Mutations in an antibody Fv designed against a Bacillaceae DUF2521 family protein

Target, a DUF2521 family protein from Bacillaceae (residues unprefixed): MGIVISLEPHRIQKEWKEEKRLLQDLDVREVKATAEKVFTPVFHRFEFPYSFLEEACMDLALEAFLSGGKFSRYVENRALPFTFQLQAGAAAGGIAEELYEFMQCWVEDDPGCYYKEMKEAVDSFIMYWWKRGLETGVRKQSTDFRKR

Starting Fv (heavy chain H: and light chain L:, each numbered sequentially): VH: QVQLQQSDAELVKPGASVKISCKASGYNFTYLNMHWAKQKPEQGLEWIGYIDPETGRTKYNEKFKGKATLTADKSSSTAYMQLNSLTSEDSAVYFCKRGGLRHWGQGTTLTVSS VL: DIQMTQSPASLSVSVGETVTITCRASENVRKDLAWYQQKQGKSPQLLVYAANRLKDGVPSRFSGSGSGTQYSLKINSLQSEDFGSYYCQHFLRLPYTFGGGTRLEIK

Modelled complex:
Amino acid sequence: MGIVISLEPHRIQKEWKEEKRLLQDLDVREVKATAEKVFTPVFHRFEFPYSFLEEACMDLALEAFLSGGKFSRYVENRALPFTFQLQAGAAAGGIAEELYEFMQCWVEDDPGCYYKEMKEAVDSFIMYWWKRGLETGVRKQSTDFRKR
Amino acid sequence: QVQLQQSDAELVKPGASVKISCKASGYNFTYLNMHWAKQKPEQGLEWIGYIDPETGRTKYNEKFKGKATLTADKSSSTAYMQLNSLTSEDSAVYFCKRGGLRHWGQGTTLTVSS
Amino acid sequence: DIQMTQSPASLSVSVGETVTITCRASENVRKDLAWYQQKQGKSPQLLVYAANRLKDGVPSRFSGSGSGTQYSLKINSLQSEDFGSYYCQHFLRLPYTFGGGTRLEIK
Repeated sequence: MGIVISLEPHRIQKEWKEEKRLLQDLDVREVKATAEKVFTPVFHRFEFPYSFLEEACMDLALEAFLSGGKFSRYVENRALPFTFQLQAGAAAGGIAEELYEFMQCWVEDDPGCYYKEMKEAVDSFIMYWWKRGLETGVRKQSTDFRKR
Repeated sequence: QVQLQQSDAELVKPGASVKISCKASGYNFTYLNMHWAKQKPEQGLEWIGYIDPETGRTKYNEKFKGKATLTADKSSSTAYMQLNSLTSEDSAVYFCKRGGLRHWGQGTTLTVSS
Repeated sequence: DIQMTQSPASLSVSVGETVTITCRASENVRKDLAWYQQKQGKSPQLLVYAANRLKDGVPSRFSGSGSGTQYSLKINSLQSEDFGSYYCQHFLRLPYTFGGGTRLEIK
């Protein structure tokens, strides 16, 4: 199953080809393990199966990875230029918000002290995979782009 | 004792705008998103969108983009929905709903009458 | 958008009967689904979340089931206070659409 439910109709044929190349370096087992490690301490406060959260984490990590890879074309001297950093932050932040919104469906009446831990876990998880996508995209473009 | 208290029913003319409020109490307002839904008389529910009160970030159902604008005021723990260019199709009961599925406001009835 | 097809649209039943309401999603919603009860003139109230988990305080005669694209709410030994409207809602991804509703009337 290489295509996850988060693939939207707004994707074009060219972007699909680029996405397939990026996804060659994404290990689904690593994403699952990372999600479990990050969220298990927070998740024990919920009274439903972890599998609901795991699938959402997988979908949004994939989206984060592809989003980061999309920005790789703008990287100069191993960093995003300042002119693209705001857009990158908004993109990563939007994905994190979707995961956090999903998790809120399962919160008790008073999220109390674990609210901050939950939000921090979501932010770090999404940023990790976003950065992995960026780095992967840079590597693949350097390797493949010989006749510039 | 989470409570979502919505503003009173509104009777407005076509073409006008209205701003419906939802005052939250019993939890930290910035911790959870605030959602809005529309229910036409004798009909079902439609999800309008949500706002993250901490950041102001919003998401909308495409159907309501341009019709609804969601805002939040952290200092008064109040979320707002503004509806613009009202027509009779906007006559409905509007609910705010906190994240976590369990808590709904009491509803605000909007009547748009020519 | 994920479409939620709820059936039946309305149902007249007697106290003591067993009722099943169904909700079909246009794609697998992975049990990310809730059921609500709405009394006339009131806001919706959560009955079931995560497809099959009963909210605290809801009578045990209510139960939810299903997976994939097909979900059900069952009410055993219907009581007079159970009449009203019932809605499903999915939470797989935005927009979080509702089923069309089921109006449950007591004979």

All structures and binding changes described here are computed predictions, not laboratory measurements.

With H:E54P/H:G100Y in place, predicted binding falls, and the starting design remains the parent sequence. No reliable pose emerges, so the cause is uncertain. In the parent, H:Glu54 of CDR-H2 only grazes Tyr115, whereas H:Gly100 of CDR-H3 forms a backbone-to-backbone hydrogen bond with Gln104. A tyrosine may not fit so close to the target helix.

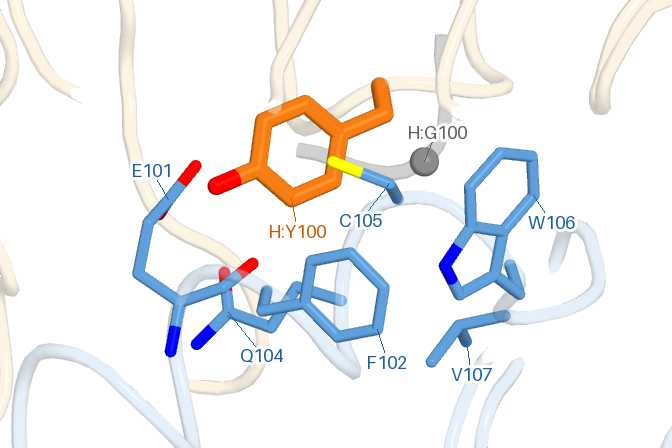
H:G100Y laid onto the parent pose near Gln104, Cys105 and Trp106, with the old residue in gray, the new in orange and the target in blue. These views use one predicted model apiece and draw its polar contacts as dashes; some don't hold up in repeat predictions, and the text doesn't count them.

Under H:Y31E/H:R57Y, the predicted affinity moves sharply upward, and this variant becomes the parent sequence. In CDR-H1, H:Glu31 keeps the tyrosine's backbone hydrogen bond to Tyr100 and its contact with Tyr115, but leaves Pro111. In CDR-H2, H:Tyr57 lies against Gly94 as well as Glu97, plausibly because a flat ring suits the helix surface that glycine leaves open. H:Thr55 also gains a hydrogen bond to Glu97. Neither mutation can be credited alone.

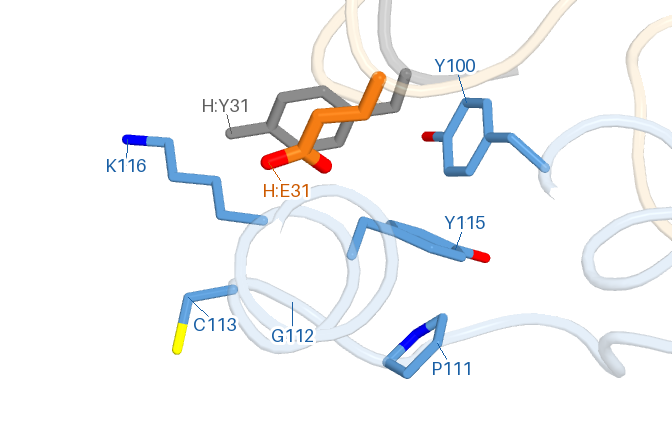
H:Y31E beside Tyr100, Pro111, Tyr115 and Lys116.

Given L:R30F/L:K31S/L:D32N, all in CDR-L1, the model expects improved binding, and the three are carried forward. L:Phe30 trades the arginine's salt bridges with Glu55 and Asp59 for contact with Met1, while position 31 stays marginal. L:Asn32 still sits against Phe52, Phe102 and Trp106, and adds a hydrogen bond to Trp106. A neutral amide probably suits this aromatic patch better than a carboxylate, which is costly to bury.

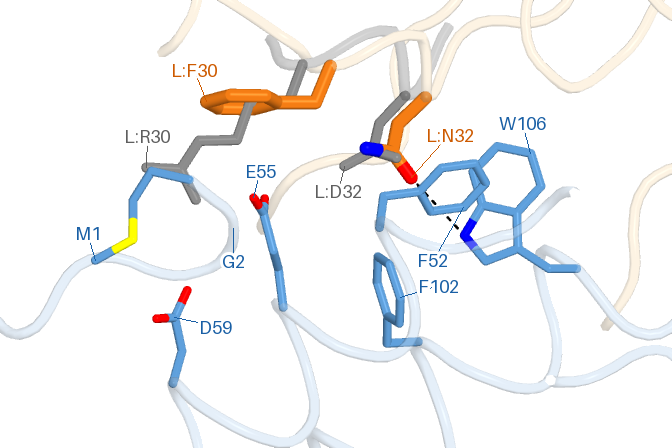
L:D32N and L:R30F with Met1, Phe52, Glu55, Asp59, Phe102 and Trp106.

The predicted outcome for H:Y50F/L:Y49F/L:L92W, relative to the parent sequence, is a wash, and they are not retained. H:Phe50 contacts Glu101 as the tyrosine does, framework residue L:Phe49 settles against Trp106, and L:Trp92 in CDR-L3 reaches Glu55, Ala56 and Phe102. These additions may be offset by the loss of the L:Tyr96 hydrogen bond to Glu101 and the L:Phe30 contact with Met1.

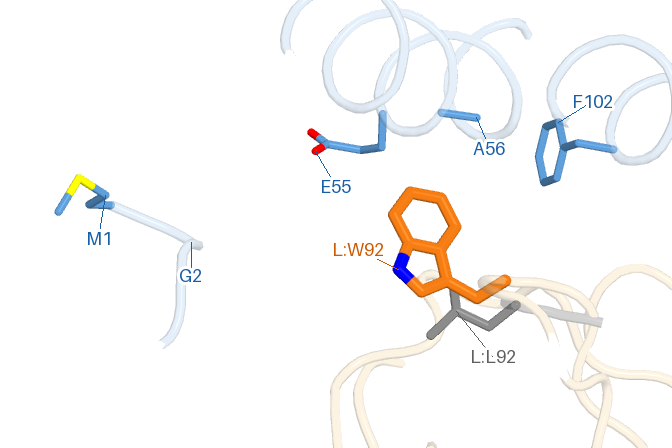
L:L92W near Glu55, Ala56 and Phe102.

The H:Y50R/L:N32F variant shows poorer predicted binding and is set aside. H:Arg50 forms salt bridges with Glu97 and Glu101, but H:Thr55 loses its hydrogen bond to Glu97 and H:Glu54 its salt bridge with Lys119. L:Phe32 keeps the aromatic contacts yet cannot hydrogen-bond to Trp106. The new charge pairs apparently do not repay these losses.

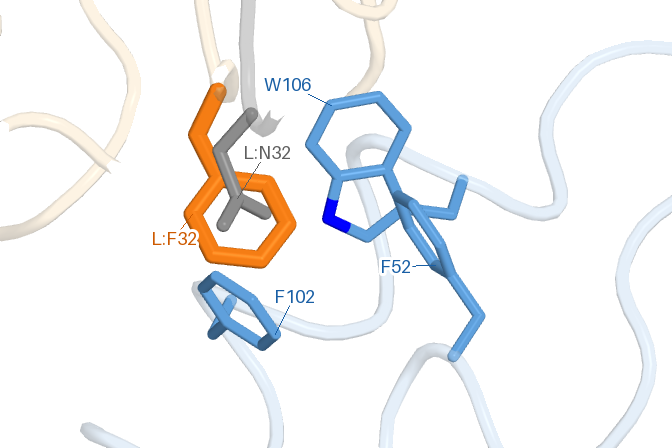
L:N32F among Phe52, Phe102 and Trp106.

With H:N28T/L:N52D in place, modelled binding stays about level, and the parent sequence is kept. Neither position, in CDR-H1 and CDR-L2 respectively, makes lasting contact with the target before or after mutation.

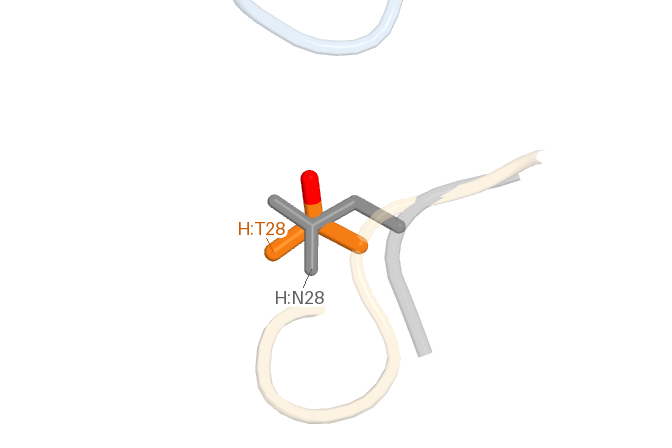
H:N28T, with no target residue near enough to draw.

Under H:N28T/H:E54D/H:R102K/L:F30I, the computed affinity moves upward, and all four enter the parent sequence. H:Asp54 keeps the Lys119 salt bridge with a shorter, less flexible side chain. H:Lys102 in CDR-H3 still touches Asp109 but lacks the arginine's salt bridge, L:Ile30 gives up Met1, and H:Thr28 stays clear of the target. The contacts do not explain the gain.

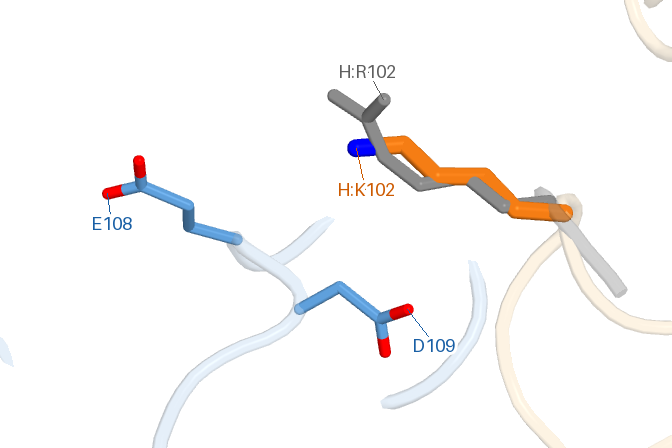
H:R102K beside Glu108 and Asp109.

Given H:D52E/H:T55S/H:G99I/L:R53K, the model expects greatly diminished binding, and the parent sequence stands. The variant has no dependable pose. In the parent, H:Asp52 pairs with Lys119 while lying close to the like-charged Glu97, H:Thr55 hydrogen-bonds to Glu97, and L:Arg53 of CDR-L2 hydrogen-bonds to the target's Tyr50. Even conservative changes could upset this geometry, and isoleucine may crowd CDR-H3 where H:Gly99 skims Gln104.

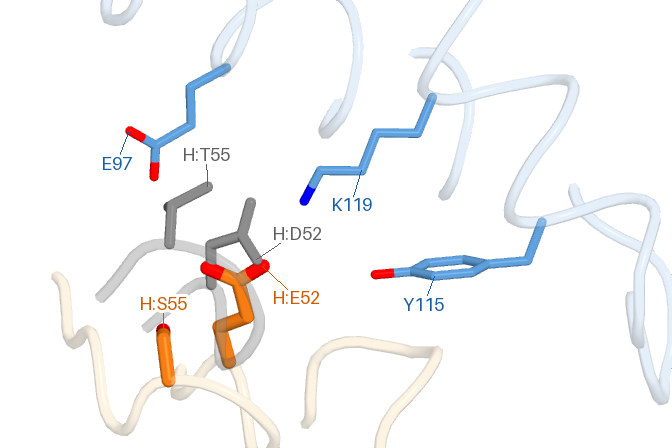
H:D52E and H:T55S with Glu97, Tyr115 and Lys119.

The predicted outcome for H:T55V/H:G99A/L:L33F is a loss, and none is adopted. Valine resembles threonine in shape but lacks the hydroxyl, so the hydrogen bond to Glu97 disappears, a plausible cause. H:Ala99 presses more closely on Gln104 than glycine does, while L:Phe33, like the leucine, only brushes Trp106.

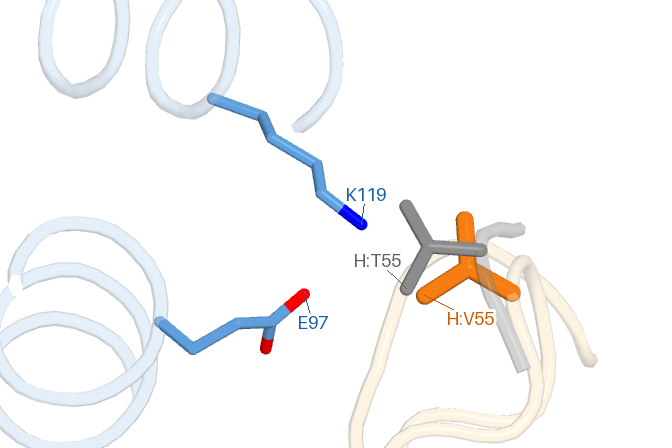
H:T55V near Glu97 and Lys119.

The H:L32Y/H:N33S/L:R53V variant shows much poorer predicted binding and is discarded. H:Tyr32 keeps Gln104 but loses Tyr115. H:Ser33 still hydrogen-bonds to Glu101 and Gln104, without the asparagine's packing on Gln104, and L:Val53 abandons the target's Tyr50. The backbone hydrogen bonds of H:Glu31 and H:Gly100 also vanish, as does the contact of H:Leu101 with Trp106. New light-chain contacts, including those with Arg45 and Phe46, seem a poor substitute for this core.

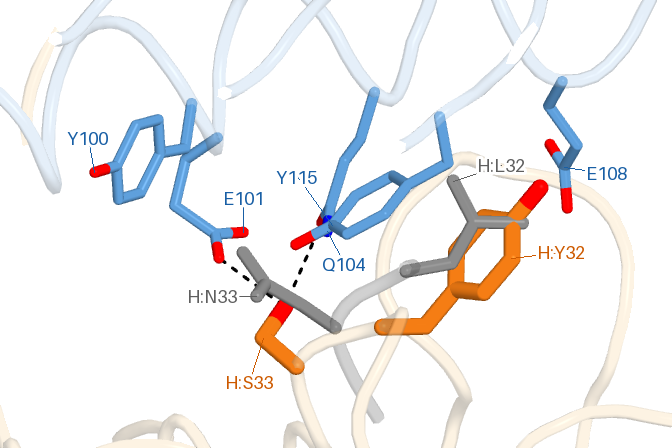
H:N33S and H:L32Y with Tyr100, Glu101, Gln104 and Tyr115.

With H:T28N/H:L32D/H:G99Y/L:L92W in place, predicted binding falls steeply, leaving the parent sequence unchanged. The model cannot place this variant with confidence. H:Asn28 and L:Trp92 are both tolerated in earlier rounds, so suspicion rests on the other two. H:Asp32 puts a charge where leucine packs against Gln104 and Tyr115, and H:Tyr99 adds bulk beside Gln104.

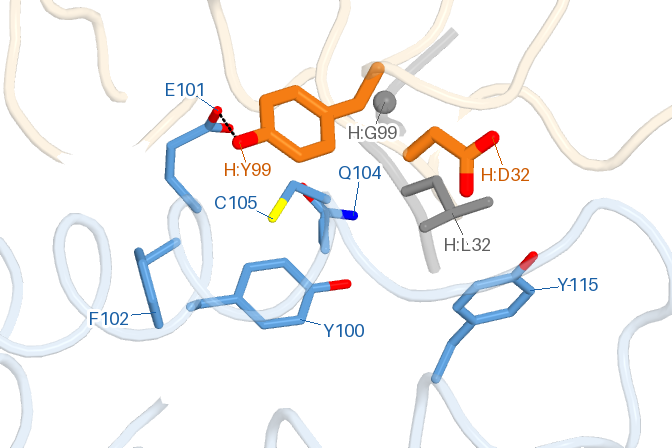
H:G99Y and H:L32D near Glu101, Gln104, Cys105 and Tyr115.

Under H:Y57R/L:N32A/L:R53K, the expected affinity moves downward, and the variant is dropped. H:Arg57 makes a salt bridge with Glu97 and touches Gly93 instead of Gly94, while H:Asp52 loses its pairing with Lys119. L:Ala32 gives up Phe102 and the hydrogen bond to Trp106, and L:Lys53 hardly reaches the target's Tyr50. Again, an added salt bridge appears not to compensate.

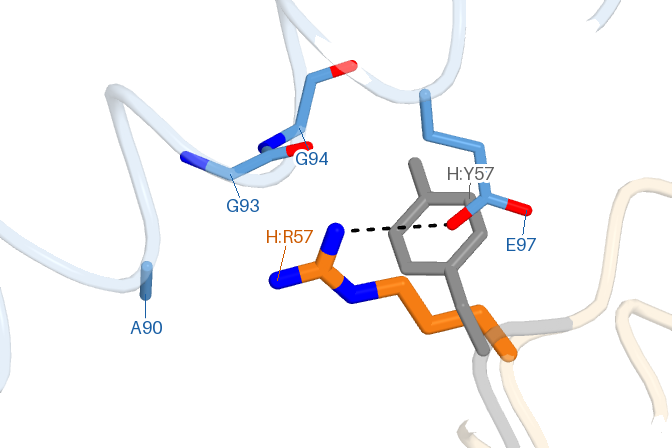
H:Y57R beside Gly93, Gly94 and Glu97.

Given H:E31Y/H:D54E/H:Y57R/L:N32D, all reversions to starting residues, the model expects severely diminished binding, and the parent sequence is retained. The pose shifts. H:Tyr31 lacks the glutamate's contact with Lys116, both H:Glu54 and H:Asp52 lose Lys119, and L:Asp32 leaves Phe102 and Trp106 for Phe52. H:Arg57 pairs with Glu97 but no longer covers Gly94. The result supports the four parent residues as a group, without ranking them.

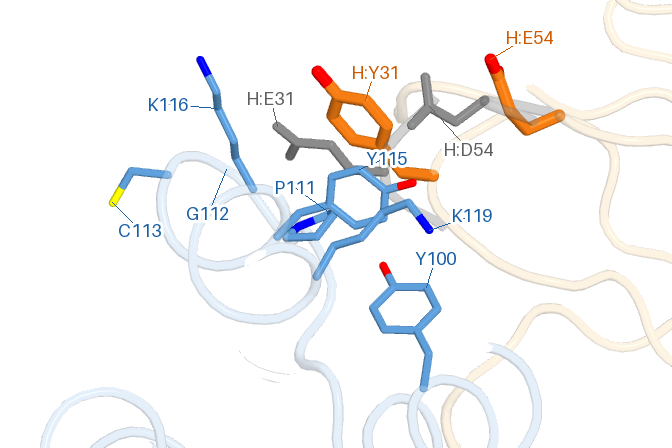
H:E31Y and H:D54E with Tyr100, Tyr115, Lys116 and Lys119.

The predicted outcome for H:N33L/L:F91L is a loss, and neither is kept. H:Leu33 packs against Tyr100, Glu101 and Gln104 and retains the backbone hydrogen bond to Gln104, but cannot replace the asparagine's bond to Glu101. H:His35 loses its hydrogen bond to Glu101 too, probably leaving that carboxylate poorly satisfied. The smaller L:Leu91 in CDR-L3 keeps Trp106 but loses Cys105, and the hydrogen bonds of L:Asn32 and L:Arg53 lapse.

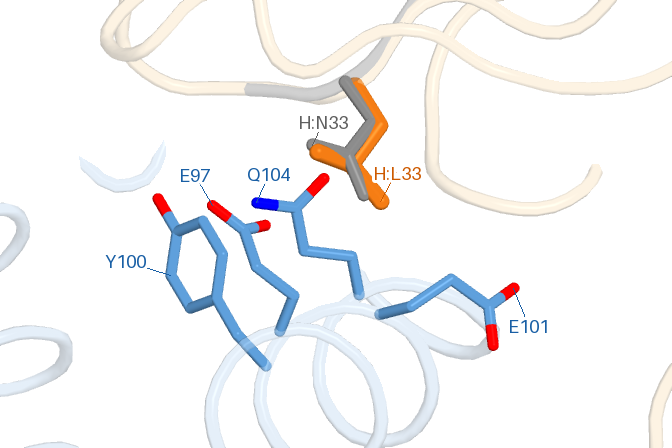
H:N33L among Tyr100, Glu101 and Gln104.

The best design is the parent sequence from round seven, predicted to bind far better than the starting Fv and with a confidently modelled interface. It carries H:N28T/H:Y31E/H:E54D/H:R57Y/H:R102K and L:R30I/L:K31S/L:D32N.

Final Fv: VH: QVQLQQSDAELVKPGASVKISCKASGYTFTELNMHWAKQKPEQGLEWIGYIDPDTGYTKYNEKFKGKATLTADKSSSTAYMQLNSLTSEDSAVYFCKRGGLKHWGQGTTLTVSS VL: DIQMTQSPASLSVSVGETVTITCRASENVISNLAWYQQKQGKSPQLLVYAANRLKDGVPSRFSGSGSGTQYSLKINSLQSEDFGSYYCQHFLRLPYTFGGGTRLEIK

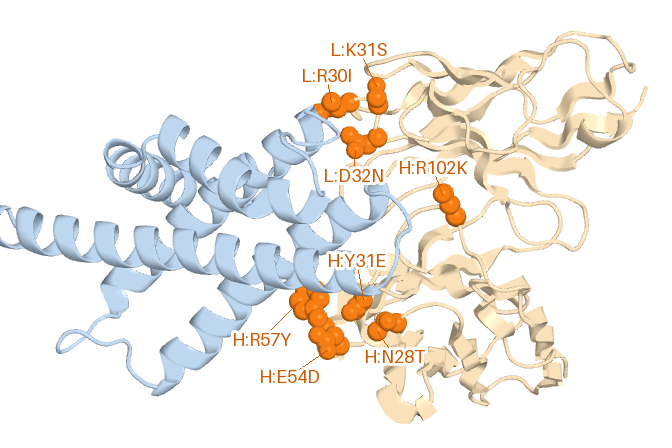
The final complex, with the target in pale blue, the binder in pale orange and side chains that differ from the start as orange spheres.

The predictions favor a binder that grips the helical stretch from Gly94 to Trp106, although every round combines mutations and single-residue preferences remain inferences. Glu101 is best met by hydrogen-bond donors (H:Asn33, H:His35, L:Tyr96), and Glu97 by a hydroxyl (H:Thr55) with an aromatic ring extending over Gly94 (H:Tyr57). Tyr100 and Gln104 take backbone hydrogen bonds from H:Glu31, H:Asn33 and H:Gly100, with H:Leu32 packed against Gln104 and Tyr115. Cys105 and Trp106 suit hydrophobic side chains (H:Leu101, L:Phe91) and a neighboring neutral amide (L:Asn32). At the edges, the model favors acidic residues near Lys116 and Lys119 (H:Glu31, H:Asp52, H:Asp54) and L:Arg53 against the target's Tyr50.

The predictions argue against enlarging H:Gly99 or H:Gly100, placing an acid at H:Leu32 or L:Asn32, and exchanging hydrogen-bonding side chains for nonpolar ones. They also discourage arginine at H:Tyr50 or H:Tyr57, since the variants that gain salt bridges with Glu97 or Glu101 in this way all fare worse than their parent.